The site on the DivIVA domain-containing protein from Saccharothrix is chemically mixed: its helices and loops place aromatic and aliphatic side chains among polar and charged ones. A binder, here a nanobody, has to bury the greasy groups without leaving the polar ones unpaired. All structures and binding effects below are computed, not measured.

Target sequence: MSFTSHAGKVRDPTLPHAHRVSALKSCVQLYHPLGFQETLEFLRTTAGRFERDENALLAALEVLEQSRAAWQAAVAEYAERRRAEKRAGSRVPREPNPYRPTRWYG

Starting nanobody: EVQLVESGGGTVQPGGSLRLSCEVSGTFSGIIVLGWDRQAPGKQRELVATITPSGFTNYADSVKGRFAISRDKDKNTVYLEMNNLKPEDTAVYYCDVYEYSTIRGGISRSWGQGTQVTVSS

Backbone model:
């Protein structure tokens, strides 16, 4: 199940809160820029007690989504720069990939 | 990169009010959440308040009902209104931004030099 599908469940007020919290944790399983536990703690710190509070749950999802969108934009920007370098004849990237996918890709 | 400049600190008596301001400048792509932290002498830095891009707010229990965070998107400014100030609110207050760092490939936090708030009789 995709990140977007799990995010839809987080936002679905017809689901029990516990199921919505599980969906947030599934979003973190798919995108955890600090590691799984550390990303959850970051969300608790910045958005509040999402296990018990609906507003904290929605805020936590927004925080996670903003990070994911920024990461996706950074990856797309790097890919475009690489295509431009290759069109100009460069066989070696001018700069290393600063957006290197590590723990959350492997 | 993001640069932050805090202002509005000062000395007030217990029960007083202050309004902190934070001017946020530089490149803003990738901002995840904005907030205020504080650090009293000899204590750990603690989160005071946060605001998401869409306006969700979160507060430390110790300041709920007394402090209000807000944002002016047009001026790229974050505010912290502090009311009913107590001696235990004495600290250096930092404006924080959490963003996706293109250099480190993860979430990073930036803050300014801070502004001193002193609550004493």
């Amino acid at each position: 199940m995709s990140f977007t599908s799990h995010a839809g469940k987080v936002r679905d007020p017809t689901l029990p809160h516990a199921h919505r919290v599980s969906a947030l944790k599934s979003c973190v399983q798919l995108y955890h820029p600090l590691g799984f536990q550390e990303t959850l703690e970051f969300l608790r710190t910045t958005a509040g007690r999402f296990e018990r509070d609906e507003n904290a749950l929605l805020a936590a999802l927004e925080v996670l989504e903003q990070s994911r969108a920024a990461w996706q934009a950074a990856v797309a920007e790097y890919a475009e720069r690489r295509r431009a370098e290759k069109r100009a004849g460069s066989r070696v990237p001018r700069e290393p990939n600063p957006y290197r996918p590590t723990r959350w890709y492997g | 990169e993001v640069q932050l400049v805090e202002s509005g600190g000062g000395t007030v008596q217990p029960g007083g009010s202050l309004r902190l301001s934070c001017e946020v400048s530089g490149t803003f792509s990738g901002i995840i959440v904005l907030g205020w932290d504080r650090q009293a002498p000899g204590k750990q830095r603690e989160l005071v308040a946060t605001i998401t891009p869409s306006g969700f707010t979160n507060y430390a229990d110790s300041v709920k009902g007394r402090f209000a965070i807000s944002r002016d998107k047009d001026k790229n400014t974050v505010y912290l209104e502090m009311n009913n100030l107590k001696p235990e609110d004495t600290a250096v207050y930092y404006c924080d931004v959490y963003e996706y760092s293109t250099i480190r490939g993860g979430i990073s936090r930036s803050w300014g030099q801070g502004t001193q708030v002193t609550v004493s009789s």

Numbering runs sequentially along each chain and follows no antibody scheme. Changes are always in the binder, and each variant is built on and compared with the working design, the best so far.

## Variant 1

Incorporating Thr50 to Ala and Ser54 to Asp in CDR2, with Tyr98 to Val and Tyr100 to Leu in CDR3, is predicted to reduce affinity sharply. No reliable pose emerges. In the starting design, Thr50 hydrogen-bonds to the backbone of target Thr46, and Ser54 to target Glu62. Tyr98 rests on the target's Phe42, and Tyr100 on its Ala70 and Trp71. Removing both hydroxyls and both rings together could undo the fit in several ways.

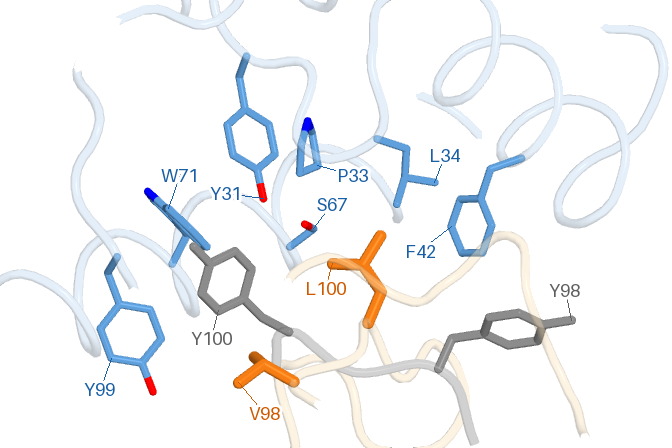
Tyr100 to Leu and Tyr98 to Val near target Phe42 and Trp71, with old side chains gray, new ones orange and target residues blue. These views use one predicted model apiece and draw its polar contacts as dashes; the discussion ignores those that don't recur across predictions.

## Variant 2

With Ile32 to Ser in CDR1, Asn58 to Leu in CDR2 and Thr102 to Leu in CDR3, binding drops steeply, per the model. The complex is too uncertain to read. Ile32 normally lies against the target helix at Val63, Gln66 and Ser67, a surface that small, polar serine probably covers poorly. The contacts of Asn58 with target Ala47 and Thr102 with target Tyr99 may also suffer.

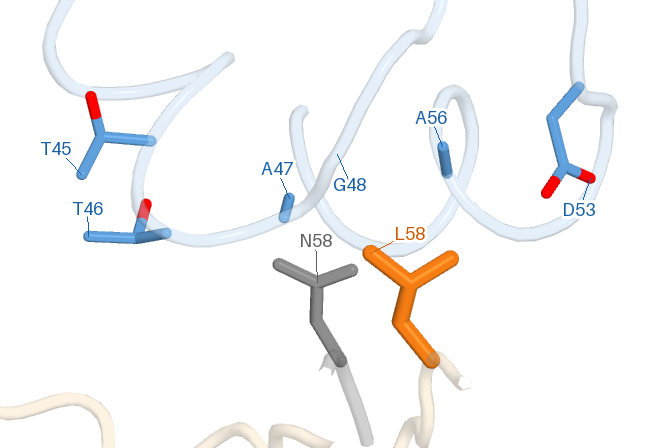
Asn58 to Leu beside target Thr45, Thr46 and Ala47.

## Variant 3

Taken together, Ile32 to Met, Tyr100 to Ile and Ile107 to Ala appear to disfavor binding strongly in the prediction. Met32 finds no lasting contact, and Ile100 leaves target Ala70 and Trp71 for Pro33 and Phe42. In CDR3, Ile107 spans target Pro33, Leu34, Phe42 and Ser67, whereas alanine reaches only Leu34. Binder Thr102 picks up Trp71, but Leu47 and Thr52 lose packing contacts. The smaller CDR3 side chains seem unable to fill both hydrophobic patches.

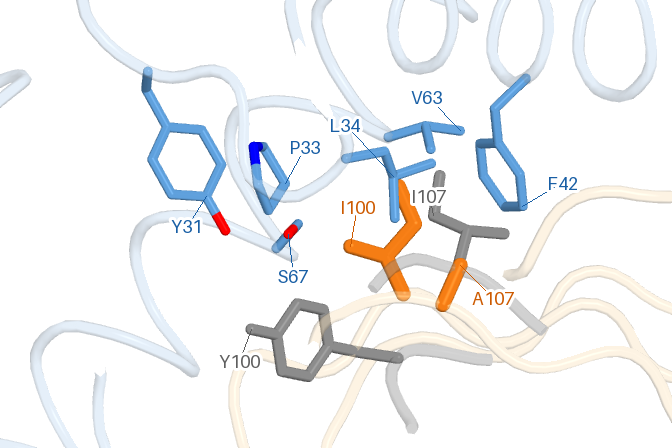
Tyr100 to Ile and Ile107 to Ala near target Pro33, Leu34 and Phe42, with the old binder laid onto the new pose.

## Variant 4

Predicted binding after Ile32 to Val, Phe56 to Trp and Tyr100 to Glu is far worse than that of the working design. The model cannot place this binder with confidence. Glutamate brings a charge where a ring covered target Ala70 and Trp71, a plausible cost. Valine also shortens residue 32, and tryptophan enlarges the CDR2 ring lying on target Leu58 and Ala59.

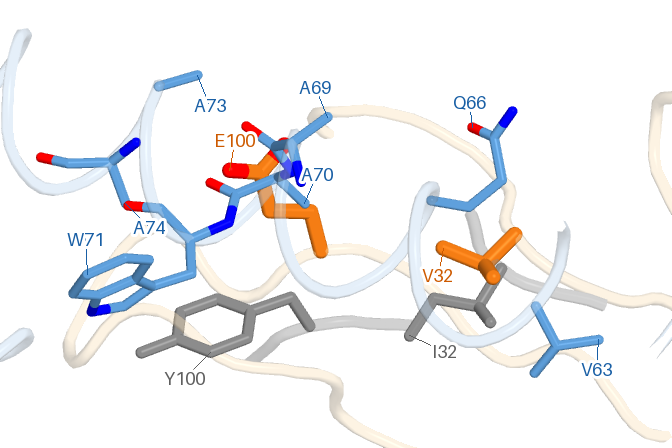
Tyr100 to Glu and Ile32 to Val near target Val63, Ala70 and Trp71, with the variant laid onto the earlier pose.

## Variant 5

When Gly30 to Phe, Phe56 to Leu and Tyr98 to Gln are modeled, the complex is greatly destabilized. No dependable pose remains. Gly30, in CDR1, only grazes target Ala70, and a ring may not fit there. Glutamine replaces the aromatic partner of target Phe42, and leucine alters the cover over target Leu58 and Ala59. Their effects cannot be separated.

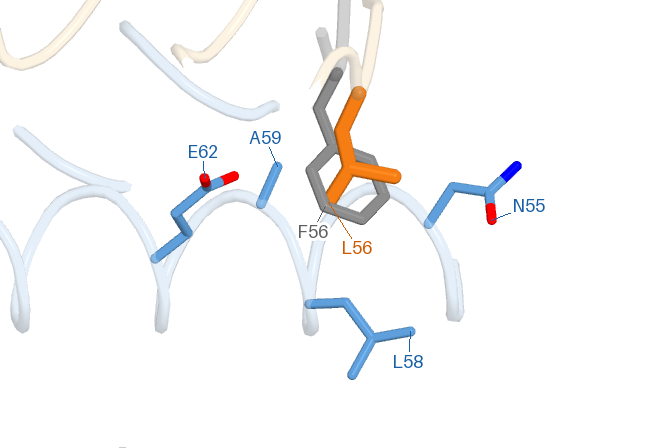
Phe56 to Leu beside target Leu58, Ala59 and Glu62.

## Variant 6

Incorporating Ile32 to Leu, Tyr100 to Phe, Arg104 to Leu and Gly106 to Thr is expected to boost affinity. Phe100 stays on target Ala70 and Trp71, suggesting that the tyrosine hydroxyl is dispensable. Leu32 keeps target Gln66 and Ser67, while binder Val33 takes over Val63. In CDR3, Thr106 adds a hydrogen bond to the backbone of target Pro33, where glycine had no steady contact, and residue 104 remains unengaged. Packing on target Glu62 passes from Thr52 to Phe56.

The new hydrogen bond may help, though it is not tested alone. All four changes enter the working design.

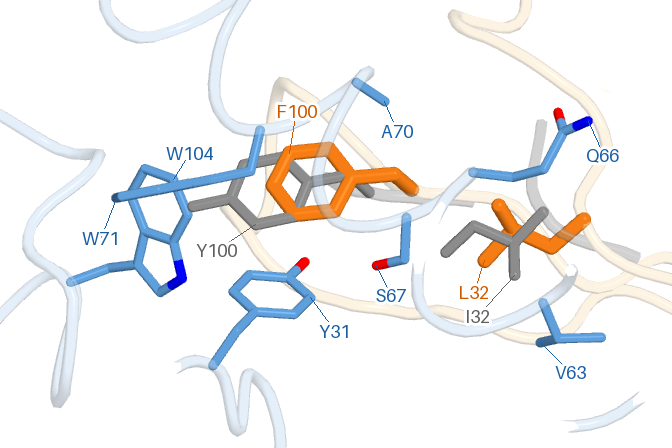
Tyr100 to Phe and Ile32 to Leu near target Gln66, Ser67, Ala70 and Trp71.

## Variant 7

With Gly30 to Val, Thr102 to Ser and Gly105 to Leu, binding rises, per the model. Val30 now sits on target Ala70, and CDR3's Leu105 on target Pro98, where the glycines offered little or nothing. Ser102 gives up the backbone hydrogen bond that Thr102 makes to target Tyr99 in the preceding design, and only brushes Ala74. The added nonpolar contact plausibly outweighs that loss. All three changes are carried forward.

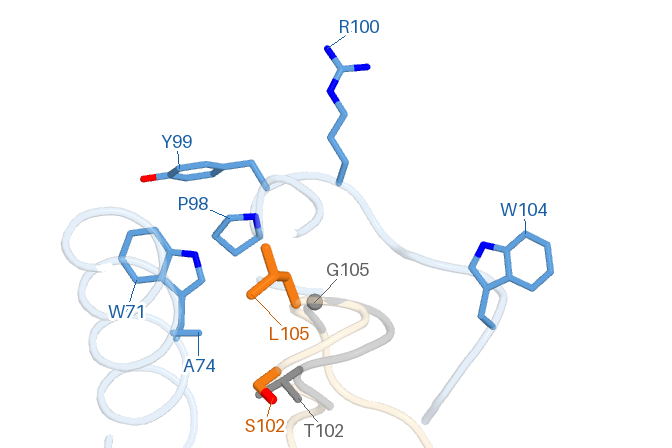
Gly105 to Leu and Thr102 to Ser near target Ala74, Pro98 and Tyr99.

## Variant 8

As a set, Ser54 to Arg, Phe56 to Ser and Tyr98 to Trp appear binding-neutral in the prediction. Trp98 covers target Phe42 and Thr46, as the tyrosine does. Arg54 loses serine's hydrogen bonds to target Glu62 without forming a salt bridge, and Ser56 gives up most of the packing on target Leu58, Ala59 and Glu62. The contacts do not explain why this costs so little. The working design is unchanged.

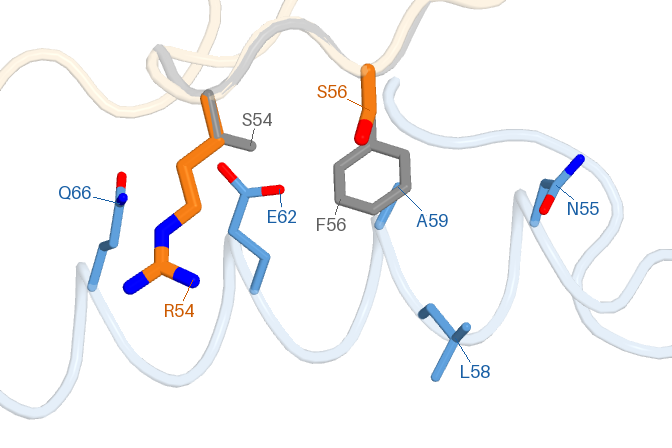
Phe56 to Ser and Ser54 to Arg near target Leu58, Ala59 and Glu62.

## Variant 9

Computed binding after Ser54 to Tyr, Asn58 to Tyr and Ser102 to Ala is worse than that of the working design. Tyr54 leans on target Glu62 without hydrogen bonding. Tyr58 lies on target Ala47 and Gly48 but loses the hydrogen bond that Asn58 now makes to the backbone of target Thr45. Ala102, like serine, skims target Ala74. The rings may not repay the lost polar contacts.

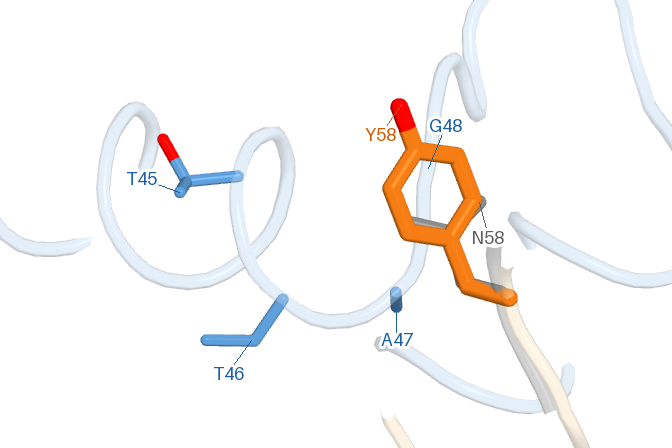
Asn58 to Tyr beside target Thr45, Ala47 and Gly48.

## Variant 10

When Leu32 to Ile, Phe56 to Thr and Ile107 to His are modeled, the complex is severely destabilized. Its geometry cannot be trusted. Isoleucine at 32 is compatible with the starting pose, and variant 8 tolerates a small residue at 56. Suspicion therefore falls on polar histidine facing the target's nonpolar Pro33, Leu34 and Phe42.

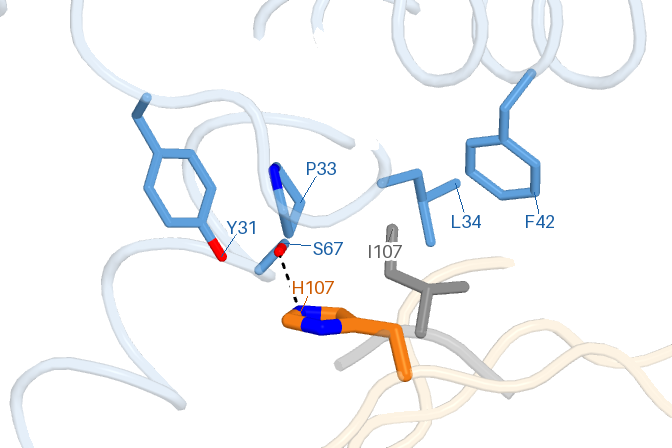
Ile107 to His beside target Pro33, Leu34 and Phe42.

## Variant 11

Incorporating Ser54 to Gly, Phe100 to Ile, Leu104 to Arg and Ile107 to Glu is predicted to cut affinity drastically. No credible pose is found. The ring on target Trp71 is removed, and a carboxylate replaces the isoleucine on target Leu34 and Phe42, so both hydrophobic patches probably suffer. Glycine also lacks the hydroxyl that engages target Glu62, while residue 104 has no steady contact to lose.

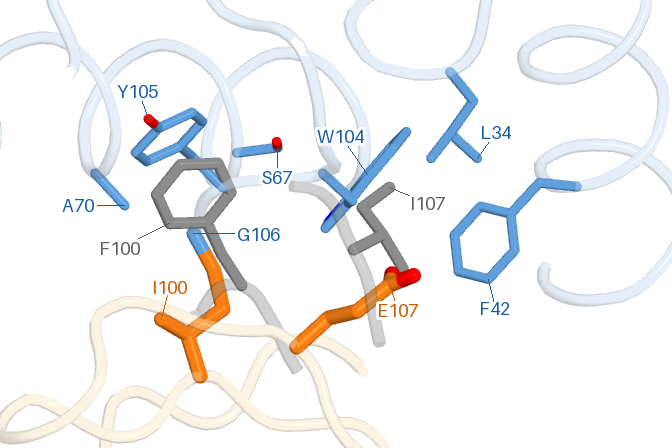
Ile107 to Glu and Phe100 to Ile near target Leu34, Phe42 and Ala70.

## Variant 12

With Leu104 to Arg, Leu105 to Gly and Thr106 to Gly, binding drops, per the model. These reversions remove the close packing on target Pro98 and the hydrogen bond to target Pro33. Arg104 only grazes Pro98, and a new backbone hydrogen bond from binder Ser102 to target Tyr99 does not compensate. This stretch of CDR3 thus appears to contribute as a group, perhaps also because glycines loosen the loop.

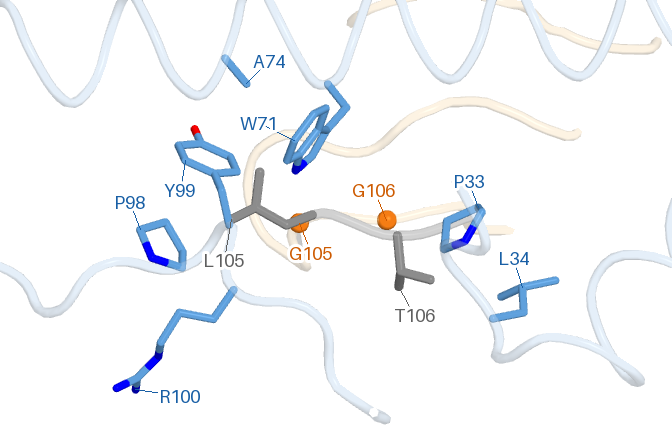
Leu105 to Gly and Thr106 to Gly near target Pro33, Pro98 and Tyr99.

## Variant 13

Together, Tyr98 to Phe, Ser102 to Arg and Ile103 to Val appear to leave predicted binding about the same. Phe98 keeps target Phe42 and Thr46, suggesting that the ring matters more than its hydroxyl. Arg102 forms a salt bridge with target Glu77 but also approaches target Arg81, so attraction and repulsion may cancel. Val103 loses a faint touch on target Tyr105, and binder Leu47 gains contact with Thr46. None of the changes is kept.

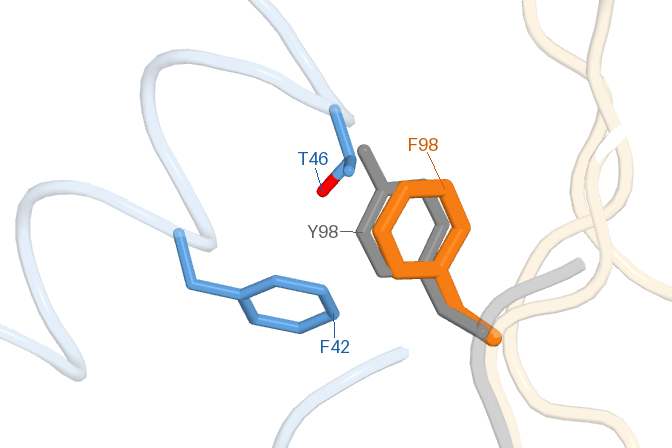
Tyr98 to Phe beside target Phe42 and Thr46.

## Variant 14

Modeled binding after Leu32 to Met, Phe100 to Leu and Ser101 to Tyr is far worse than that of the working design. The pose shifts, although Met32 retains target Gln66 and Ser67. Previously unengaged, residue 101 takes over target Ala70 and Trp71, while Leu100 moves to Pro33, Leu34, Phe42 and Ser67. Binder Leu105 loses target Pro98, and both Thr106 and Ile107 lose target Pro33. Moving the ring along by one residue seems to pull CDR3 out of register.

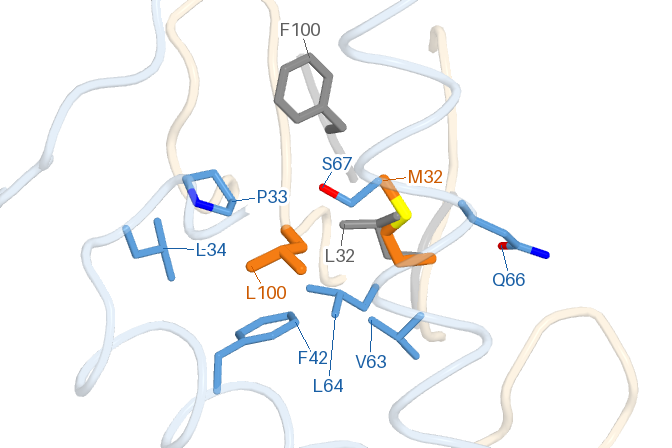
Phe100 to Leu and Leu32 to Met near target Phe42, Gln66 and Ser67, with the old binder laid onto the new pose.

## Variant 15

When Leu32 to Phe, Ser54 to Asp and Leu104 to Asn are modeled, the complex is heavily destabilized. Asp54 replaces serine's hydrogen bonds to target Glu62 with a likely repulsion between carboxylates, and binder Phe56 loses Glu62 too. Phe32 keeps target Gln66 but trades Ser67 for Phe42 and Val63, so its bulk may contribute. Asn104, like leucine, makes no lasting contact.

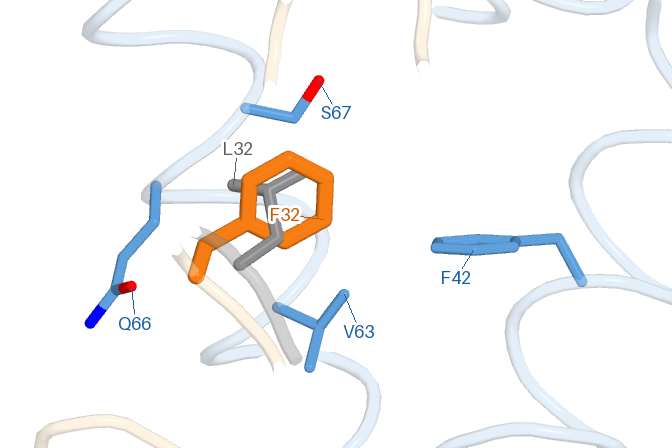
Leu32 to Phe among target Phe42, Val63, Gln66 and Ser67.

## Variant 16

Incorporating Ser54 to Leu, Phe56 to Ser and Ile103 to Arg is not expected to alter affinity appreciably. Leu54 rests against target Glu62 in place of the hydrogen bonds, Ser56 only skims target Ala59 and Glu62, and Arg103 loses isoleucine's faint contact. As in variant 8, this end of CDR2 seems forgiving, for reasons the contacts do not reveal. The working design stays.

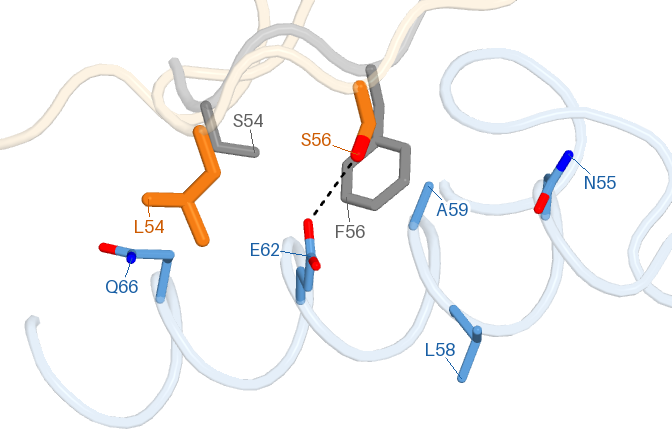
Phe56 to Ser and Ser54 to Leu near target Leu58, Ala59 and Glu62.

## What the target wants

The best design is variant 7, predicted to bind far better than the start. It carries Gly30 to Val, Ile32 to Leu, Tyr100 to Phe, Thr102 to Ser, Arg104 to Leu, Gly105 to Leu and Gly106 to Thr.

Final sequence: EVQLVESGGGTVQPGGSLRLSCEVSGTFSVILVLGWDRQAPGKQRELVATITPSGFTNYADSVKGRFAISRDKDKNTVYLEMNNLKPEDTAVYYCDVYEFSSILLTISRSWGQGTQVTVSS

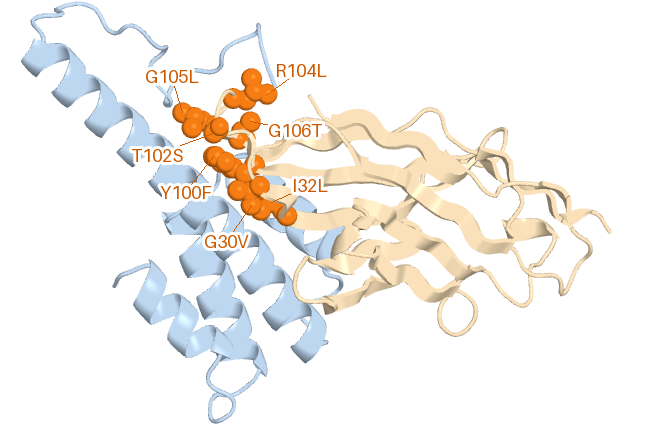
The whole final complex, with the target pale blue, the binder pale orange and side chains that differ from the start as orange spheres.

The predictions favor a hydrophobic CDR3: an aromatic ring at binder position 100 against target Ala70 and Trp71, isoleucine at 107 on target Pro33, Leu34 and Phe42, and Tyr, Phe or Trp at 98 on target Phe42 and Thr46. In CDR1, they favor leucine or isoleucine at 32 against the target helix. The best design extends this core with Val30 on target Ala70, Leu105 on target Pro98 and Thr106 bonded to the backbone of target Pro33.

In CDR2, Thr50 and Asn58 hydrogen-bond to the target backbone and seem worth keeping. Thr52 and Ser54 engage target Glu62, though positions 54 and 56 allow some latitude, as does 102 in CDR3.

The predictions argue against a nonaromatic residue at 100, a small or polar one at 107, an acid at 54 beside target Glu62, and a return to glycines at 105 and 106. Because every variant combines changes, each single-position preference remains an inference.